# Reading a minibinder's interface with glutaredoxin

A tyrosine sits on a loop of this Bacillaceae glutaredoxin, offering a partner both an aromatic ring and a stretch of polar backbone. A 63-residue minibinder is modelled against that loop and the surface around it.

The target sequence: MTEQNVVVYVSDNCSQCHELTAQLDRWGIEYTEKNISRHKAYTQEMQSHDIYGTPAVFINDYKILGFQKQRLRDALMVKGGRSVFQEKQPFFKKQ

The starting binder: QKMARLKVEDENGEIFEQNVVISPEHAGKVYRFIQEMAKNMSRRAAERMLRQIREAIAEVMAQ

A model of the two together, with the target as the first chain:
């Protein structure tokens, strides 16, 4: 069992959010979906991490902005027995 | 406070969408957030997304 904690921030009227969660479903990834259109607390939570839009994916403390299928696949293949955590805390994931 | 939908299609037909929450007090942070995200997009798609966020911020700031 991997130690991955996958959280996806989504909003209403967001086609990329639906595509992202559909892809996670196809890969069989367990995740917690947090809809900021439905819960103001989730908006504040997301913004406390300097993320101001959806979709956004948190894999433990690793962040992927937008629906980036390749990066998601690479980060999540830990469940397939290989870790590809390569993220050098780059500035494009913050501010 | 307003939610704005930013949506662009790049040269390969890929769709990039971001729904952002804009308030007068966070507008600058939202803009920088989109600027940073746009660095991962094609030049044309980034320019379109940046235009959309500027227009959305201007609308919020006019209220």
């Amino acid at each position: 069992m991997t130690e991955q904690n996958v959280v996806v921030y989504v909003s209403d009227n967001c086609s990329q959010c639906h595509e992202l969660t559909a892809q996670l479903d196809r890969w069989g990834i367990e995740y917690t979906e947090k809809n900021i259109s439905r819960h103001k607390a989730y908006t504040q939570e997301m913004q406390s991490h300097d993320i101001y839009g959806t979709p956004a994916v948190f894999i433990n403390d690793y962040k992927i902005l937008g629906f980036q299928k390749q990066r998601l696949r690479d980060a999540l293949m830990v469940k397939g027995g290989r870790s590809v955590f390569q993220e050098k805390q780059p500035f494009f994931k913050k501010q | 406070q307003k939610m704005a939908r930013l949506k662009v299609e790049d040269e390969n037909g890929e769709i990039f969408e971001q729904n952002v929450v804009i308030s007068p007090e966070h507008a600058g942070k939202v803009y920088r957030f989109i600027q940073e995200m746009a660095k991962n997009m094609s030049r044309r798609a980034a320019e379109r997304m940046l235009r959309q966020i500027r227009e959305a911020i201007a609308e919020v700031m006019a209220q």

Every structure and outcome here reflects how a computational model sees the interface, and none comes from a laboratory measurement.

At the start, the binder's second strand runs beside the target's G53, T54 and P55, while its first helix meets the target's Y52 and L65. Each variant is compared with the parent sequence, meaning the best design so far, and its mutations carry forward only if it comes out ahead.

## The strands and the edge of the helix

Binder N40, in the first helix, rests against target F92. What happens when N40V swaps its amide for a small hydrophobic side chain? The variant draws level with the parent sequence in the prediction. Valine keeps the contact with F92 and adds target K93, so touching more of the target's tail seems to count for little.

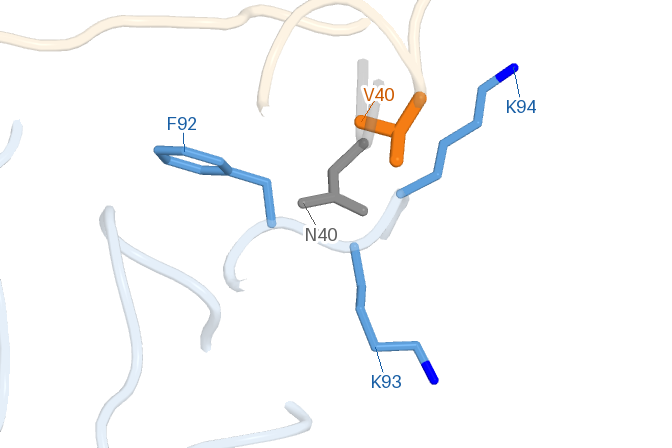
Binder mutation N40V, with the old side chain in gray, the new one in orange, and target F92, K93 and K94 in blue. Only one of the repeated predictions is pictured each time, with dashes for its possible hydrogen bonds; a bond that most other predictions lack is treated as absent in the text.

On the second strand, binder V20 lies against target Y52. How does V20Y fare, placing one ring beside another? It underperforms by a wide margin in silico. The model cannot place this binder with confidence, so there are no new contacts to read. A plausible cause is that tyrosine is too large for the space valine occupies.

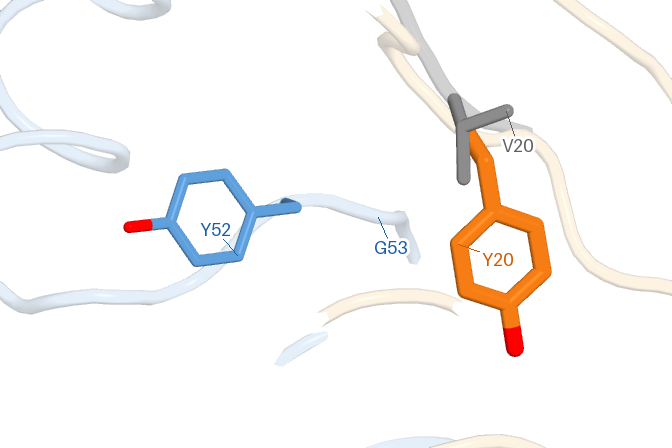
Binder mutation V20Y beside target Y52 and G53.

Binder R5, on the first strand, hydrogen-bonds to target N13, while R32 in the helix has no lasting contact with the target. What do R5V and R32M do together? The modelled interaction gets weaker. Neither new residue holds on to the target, and binder Q18 loses its bond to the backbone of target P55, although binder N19 now touches target C14. Losing the R5 hydrogen bond is a likely cause, but the two mutations are not tested separately.

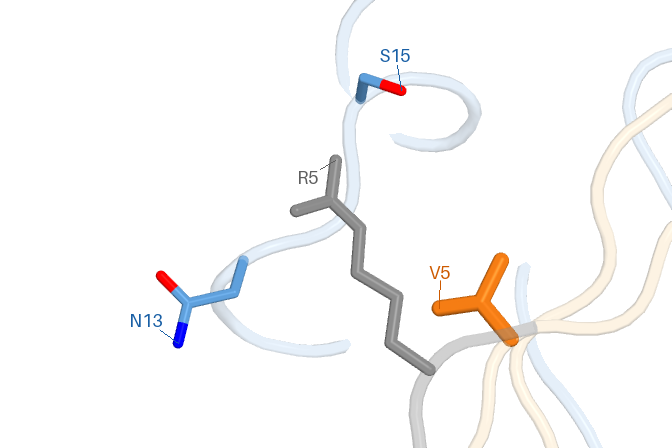
Binder mutation R5V with target N13 and S15.

Binder N19, on the second strand, hydrogen-bonds to target S11 and the backbone of N13, and pairs backbone to backbone with T54. What follows from N19L? The prediction hardly moves. Leucine keeps the backbone pairing and settles against target S11 and C14, so nonpolar contact may make up for the lost hydrogen bonds.

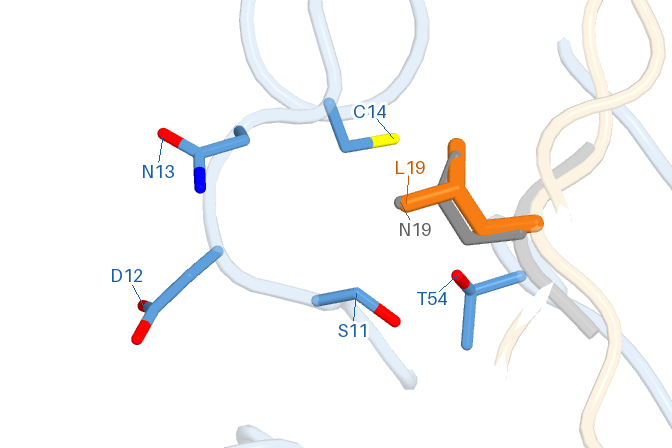
Binder mutation N19L among target S11, D12, N13, C14 and T54.

In the helix, binder K39 makes no consistent contact with the target. Does K39L change anything? The variant performs about like the parent sequence in silico. Leucine finds no partner either, which probably explains why removing the charge matters so little.

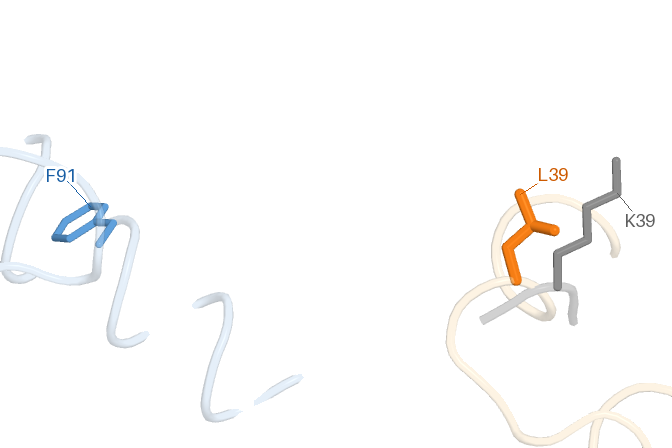
Binder mutation K39L with target F91.

## Along the first helix

Binder F33 lies against target I51, Y52, G53 and L65. How does the smaller, more polar ring of F33H compare? It comes out ahead in the prediction, and F33H joins the parent sequence. Histidine stays against I51, Y52 and L65 and adds a hydrogen bond to the backbone of Y52. The likely advantage is that it covers a hydrophobic patch while satisfying a polar backbone group, which phenylalanine's ring cannot do.

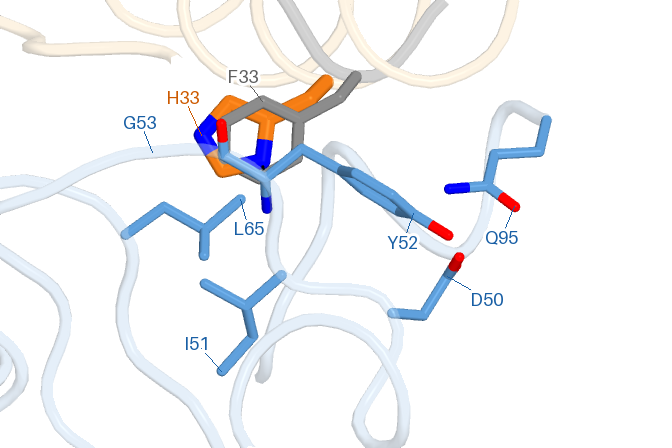
Binder mutation F33H with target D50, I51, Y52, G53 and L65.

In this new parent sequence, binder N40 only grazes target Q68 and R71. What does a negative charge, N40E, do here? The modelled interaction is essentially unchanged. Glutamate forms a salt bridge with R71, but a charge pair near the surface may gain little over contact with water.

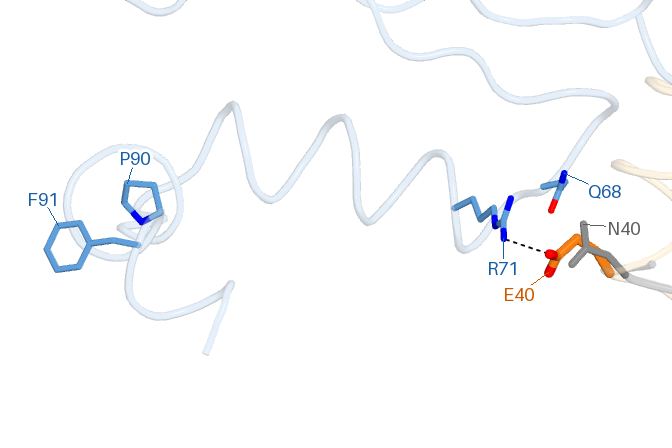
Binder mutation N40E near target Q68 and R71.

Binder H33 touches target I51, Y52 and L65 and bonds to the Y52 backbone. What if H33Q replaces its ring with an amide? The two designs finish about even in silico, so histidine stays. Glutamine keeps those contacts and also bonds to the backbone of target D50. Elsewhere, binder N19 gains bonds to the backbone of target D12 and N13, and binder V21 pairs with the Y52 backbone. This suggests that position 33 can do without a ring if it still combines packing with hydrogen bonding.

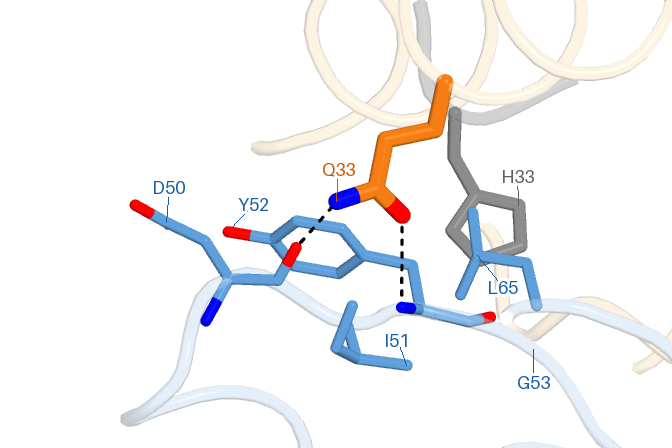
Binder mutation H33Q with target D50, I51, Y52, G53 and L65.

Neither E36 nor K39 in the binder's helix engages the target steadily. Where do E36T and K39Q leave the design? It stays level in the prediction. Threonine reaches target L65, while glutamine remains free. Binder V21 pairs with the backbone of target Y52 and binder M37 meets target G66, but binder Q18 leaves target G53. These shifts may be minor, or they may cancel.

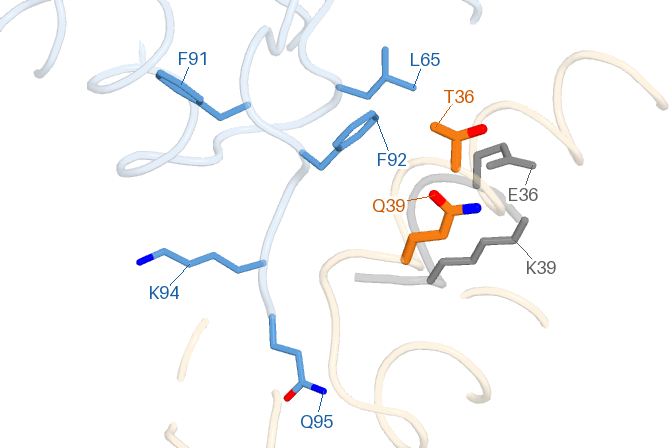
Binder mutations E36T and K39Q with target L65, F91, F92, K94 and Q95.

Binder R32 also lacks a regular partner on the target. How does R32K perform? No real difference appears in silico. Lysine keeps the positive charge and likewise stays off the target, so the interface probably has little to respond to.

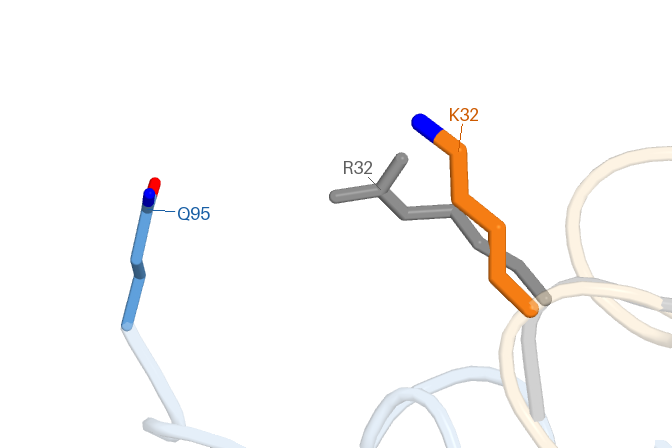
Binder mutation R32K with target Q95.

What about trimming the binder's unengaged E36 to a methyl group with E36A? The modelled interaction holds steady. Alanine just brushes target L65, and binder M37 comes against target G66. The glutamate appears dispensable, though removing it brings no evident benefit.

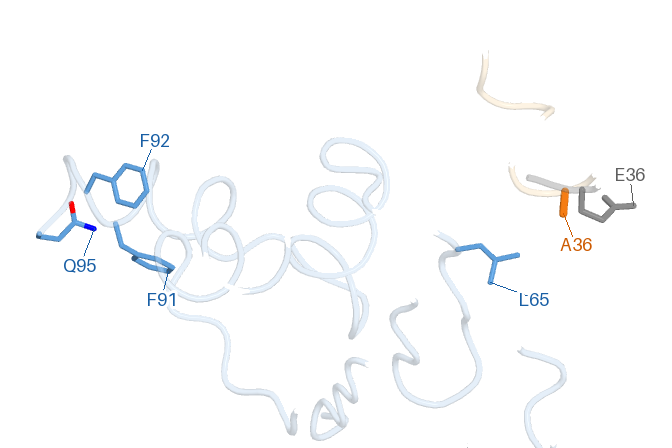
Binder mutation E36A with target L65, F91, F92 and Q95.

## Around the rim of the interface

Binder Q1, in the loop that begins the chain, makes only glancing contact with target K40. What is the effect of Q1Y? The variant comes out behind in the prediction. Tyrosine touches K40 just as lightly, so the contacts do not explain the loss.

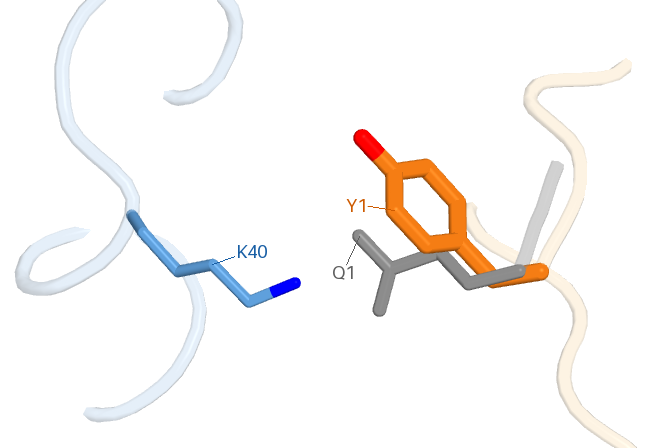
Binder mutation Q1Y beside target K40.

Back in the helix, binder K39 still has no firm hold on the target. Does the shorter, neutral side chain of K39N matter? The result is a near tie in silico. Asparagine makes no lasting contact, although binder M37 again meets target G66. As with leucine and glutamine, the side chain here seems to contribute little.

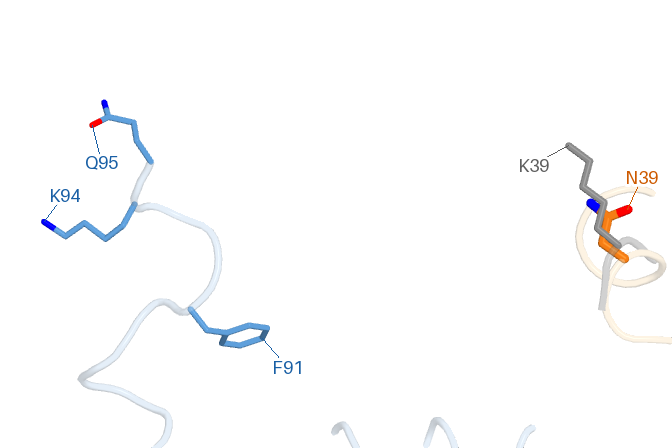
Binder mutation K39N with target F91, K94 and Q95.

Binder V21, on the second strand, sits against target T43. How does the long, charged side chain of V21K fare? It roughly matches the parent sequence in the prediction. Lysine hydrogen-bonds to T43 and to the backbone of target I36. Binder H33 gains a bond to the backbone of target G53 and binder N40 meets target Q68, but binder M3 loses its contact with I36. The new polar contacts may simply offset the lost packing.

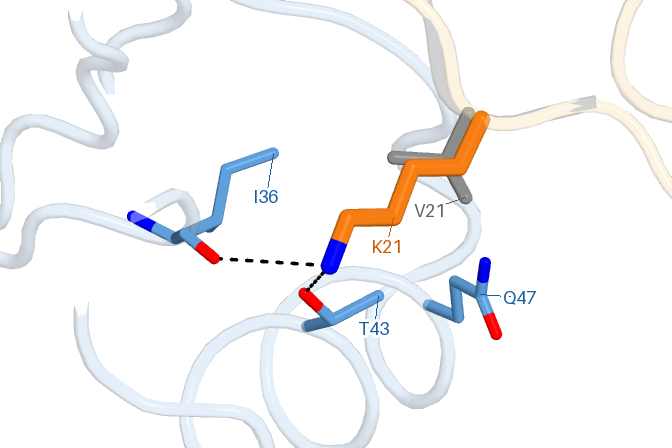
Binder mutation V21K with target I36, T43 and Q47.

Binder K7, on the first strand, skims target S15, and binder N40 skims target Q68 and R71. What happens when K7V and N40V come together? The modelled interaction gets much stronger, and both mutations enter the parent sequence. V40 rests on Q68, while V7 has no persistent target contact. Binder H33 adds a bond to the backbone of target G53, and binder M37 settles on target G66.

Valine suits strands, so V7 may steady the binder's fold. N40V alone made little difference earlier, but that parent sequence still had F33, so neither mutation can take sole credit.

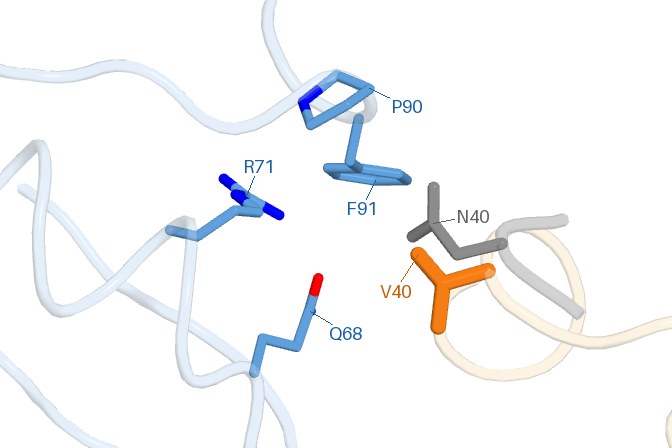
Binder mutation N40V with target Q68, R71, P90 and F91.

## The helix face over target L65 and Y52

Binder M37 now lies across target L65 and G66. What does an aromatic ring, M37Y, do in its place? This variant outperforms the parent sequence in silico and replaces it. Tyrosine covers the same residues, while binder R5 gains a hydrogen bond to target S15 and binder N19 touches target C14. Glycine leaves its backbone exposed, and a flat, rigid ring may cover that surface better than flexible methionine does.

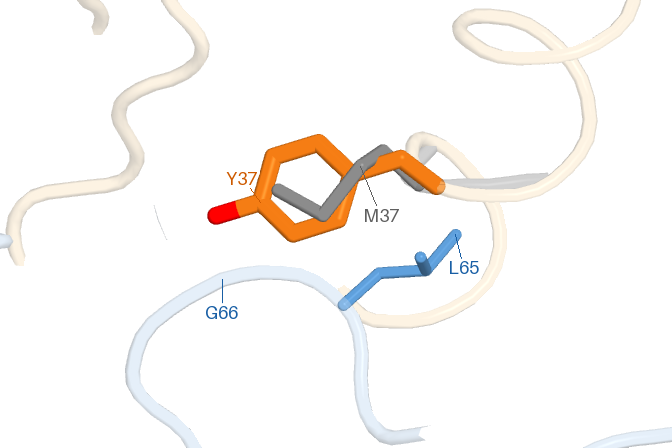
Binder mutation M37Y over target L65 and G66.

With binder Y37 resting on target L65 and G66, how does Y37R compare? It falls far behind in the prediction. Arginine still reaches both residues. Farther away, binder I15 and E17 gain backbone hydrogen bonds with target Q16, but I15 stops packing against Q16 and E17 loses its bond to target S15. A charge is probably costly on this largely nonpolar patch, where both methionine and tyrosine do better.

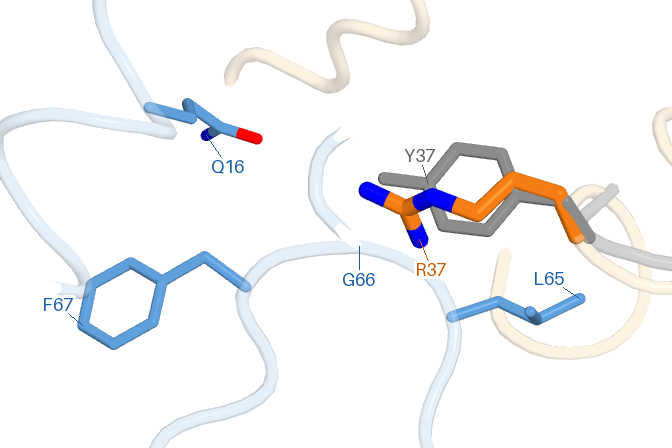
Binder mutation Y37R with target Q16, L65, G66 and F67.

Binder H33 now contacts target I51, Y52, G53 and L65 and bonds to the backbone of Y52 and G53, while binder K39 remains free. What comes of H33I with K39Y? The modelled interaction gets much weaker. Isoleucine retains only L65, and the new tyrosine leans on target P90. Binder R5 lets go of target N13 and binder H26 leaves Y52, although new hydrogen bonds link binder Q1 to target I36 and T43, and binder I15 to target Q16. Losing histidine's hold on the loop is the likeliest cause, but K39Y may share the responsibility.

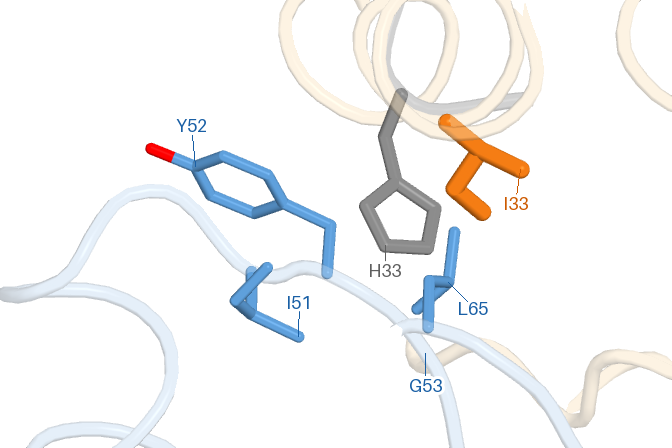
Binder mutation H33I with target I51, Y52, G53 and L65.

Binder K29, early in the helix, lies along target Y52. What does removing its charge with K29M do? The variant is on a par with the parent sequence in silico, and lysine stays. Methionine keeps the contact with Y52, while binder R5 loses its bond to target S15 and binder N19 leaves target C14. The ring probably uses the nonpolar length of the side chain, which either residue supplies.

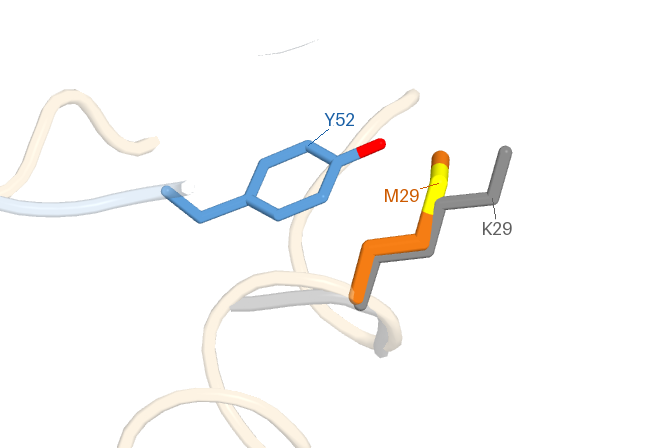
Binder mutation K29M beside target Y52.

## The whole interface

The best design of the series carries K7V, F33H, M37Y and N40V. It comes out far ahead of the starting binder in the prediction, and its interface is modelled with confidence.

Its sequence: QKMARLVVEDENGEIFEQNVVISPEHAGKVYRHIQEYAKVMSRRAAERMLRQIREAIAEVMAQ

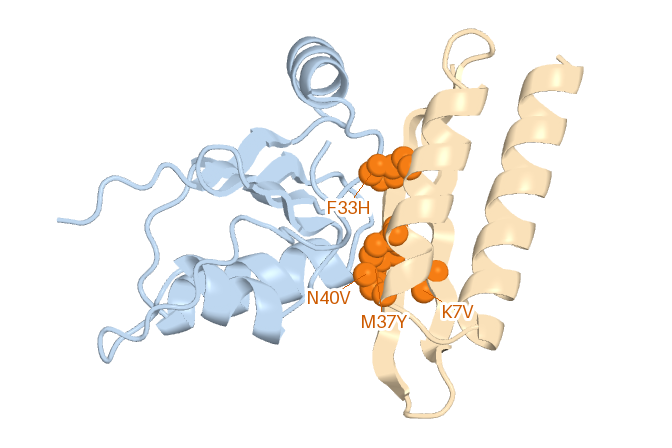
The final complex, with the target in pale blue, the binder in pale orange, and the side chains that differ from the start as orange spheres.

The predictions favor a binder that engages the target's tyrosine loop with both a strand and a helix. On the strand, binder Q18 and N19 bond to the target backbone around T54 and P55, and leucine serves about as well at 19. Binder R5, I15 and E17 extend the interface across target N13 to Q16, and R5 appears worth keeping. Binder H26, K29 and V30 gather around target Y52.

On the binder's helix, the predictions favor a side chain at 33 that both packs and hydrogen-bonds to the loop backbone, such as histidine or glutamine. At 37 they favor a broad, uncharged side chain over target L65 and G66, with tyrosine the best of those tried. Valines at binder positions 7 and 40 are favored as a pair, while single mutations at 32, 36 and 39 make little difference.

The predictions argue against a bulky ring at binder position 20, arginine at 37, tyrosine at 1 and, probably, a purely hydrophobic side chain at 33. An added salt bridge or hydrogen bond at the rim is not enough by itself to strengthen the modelled interaction.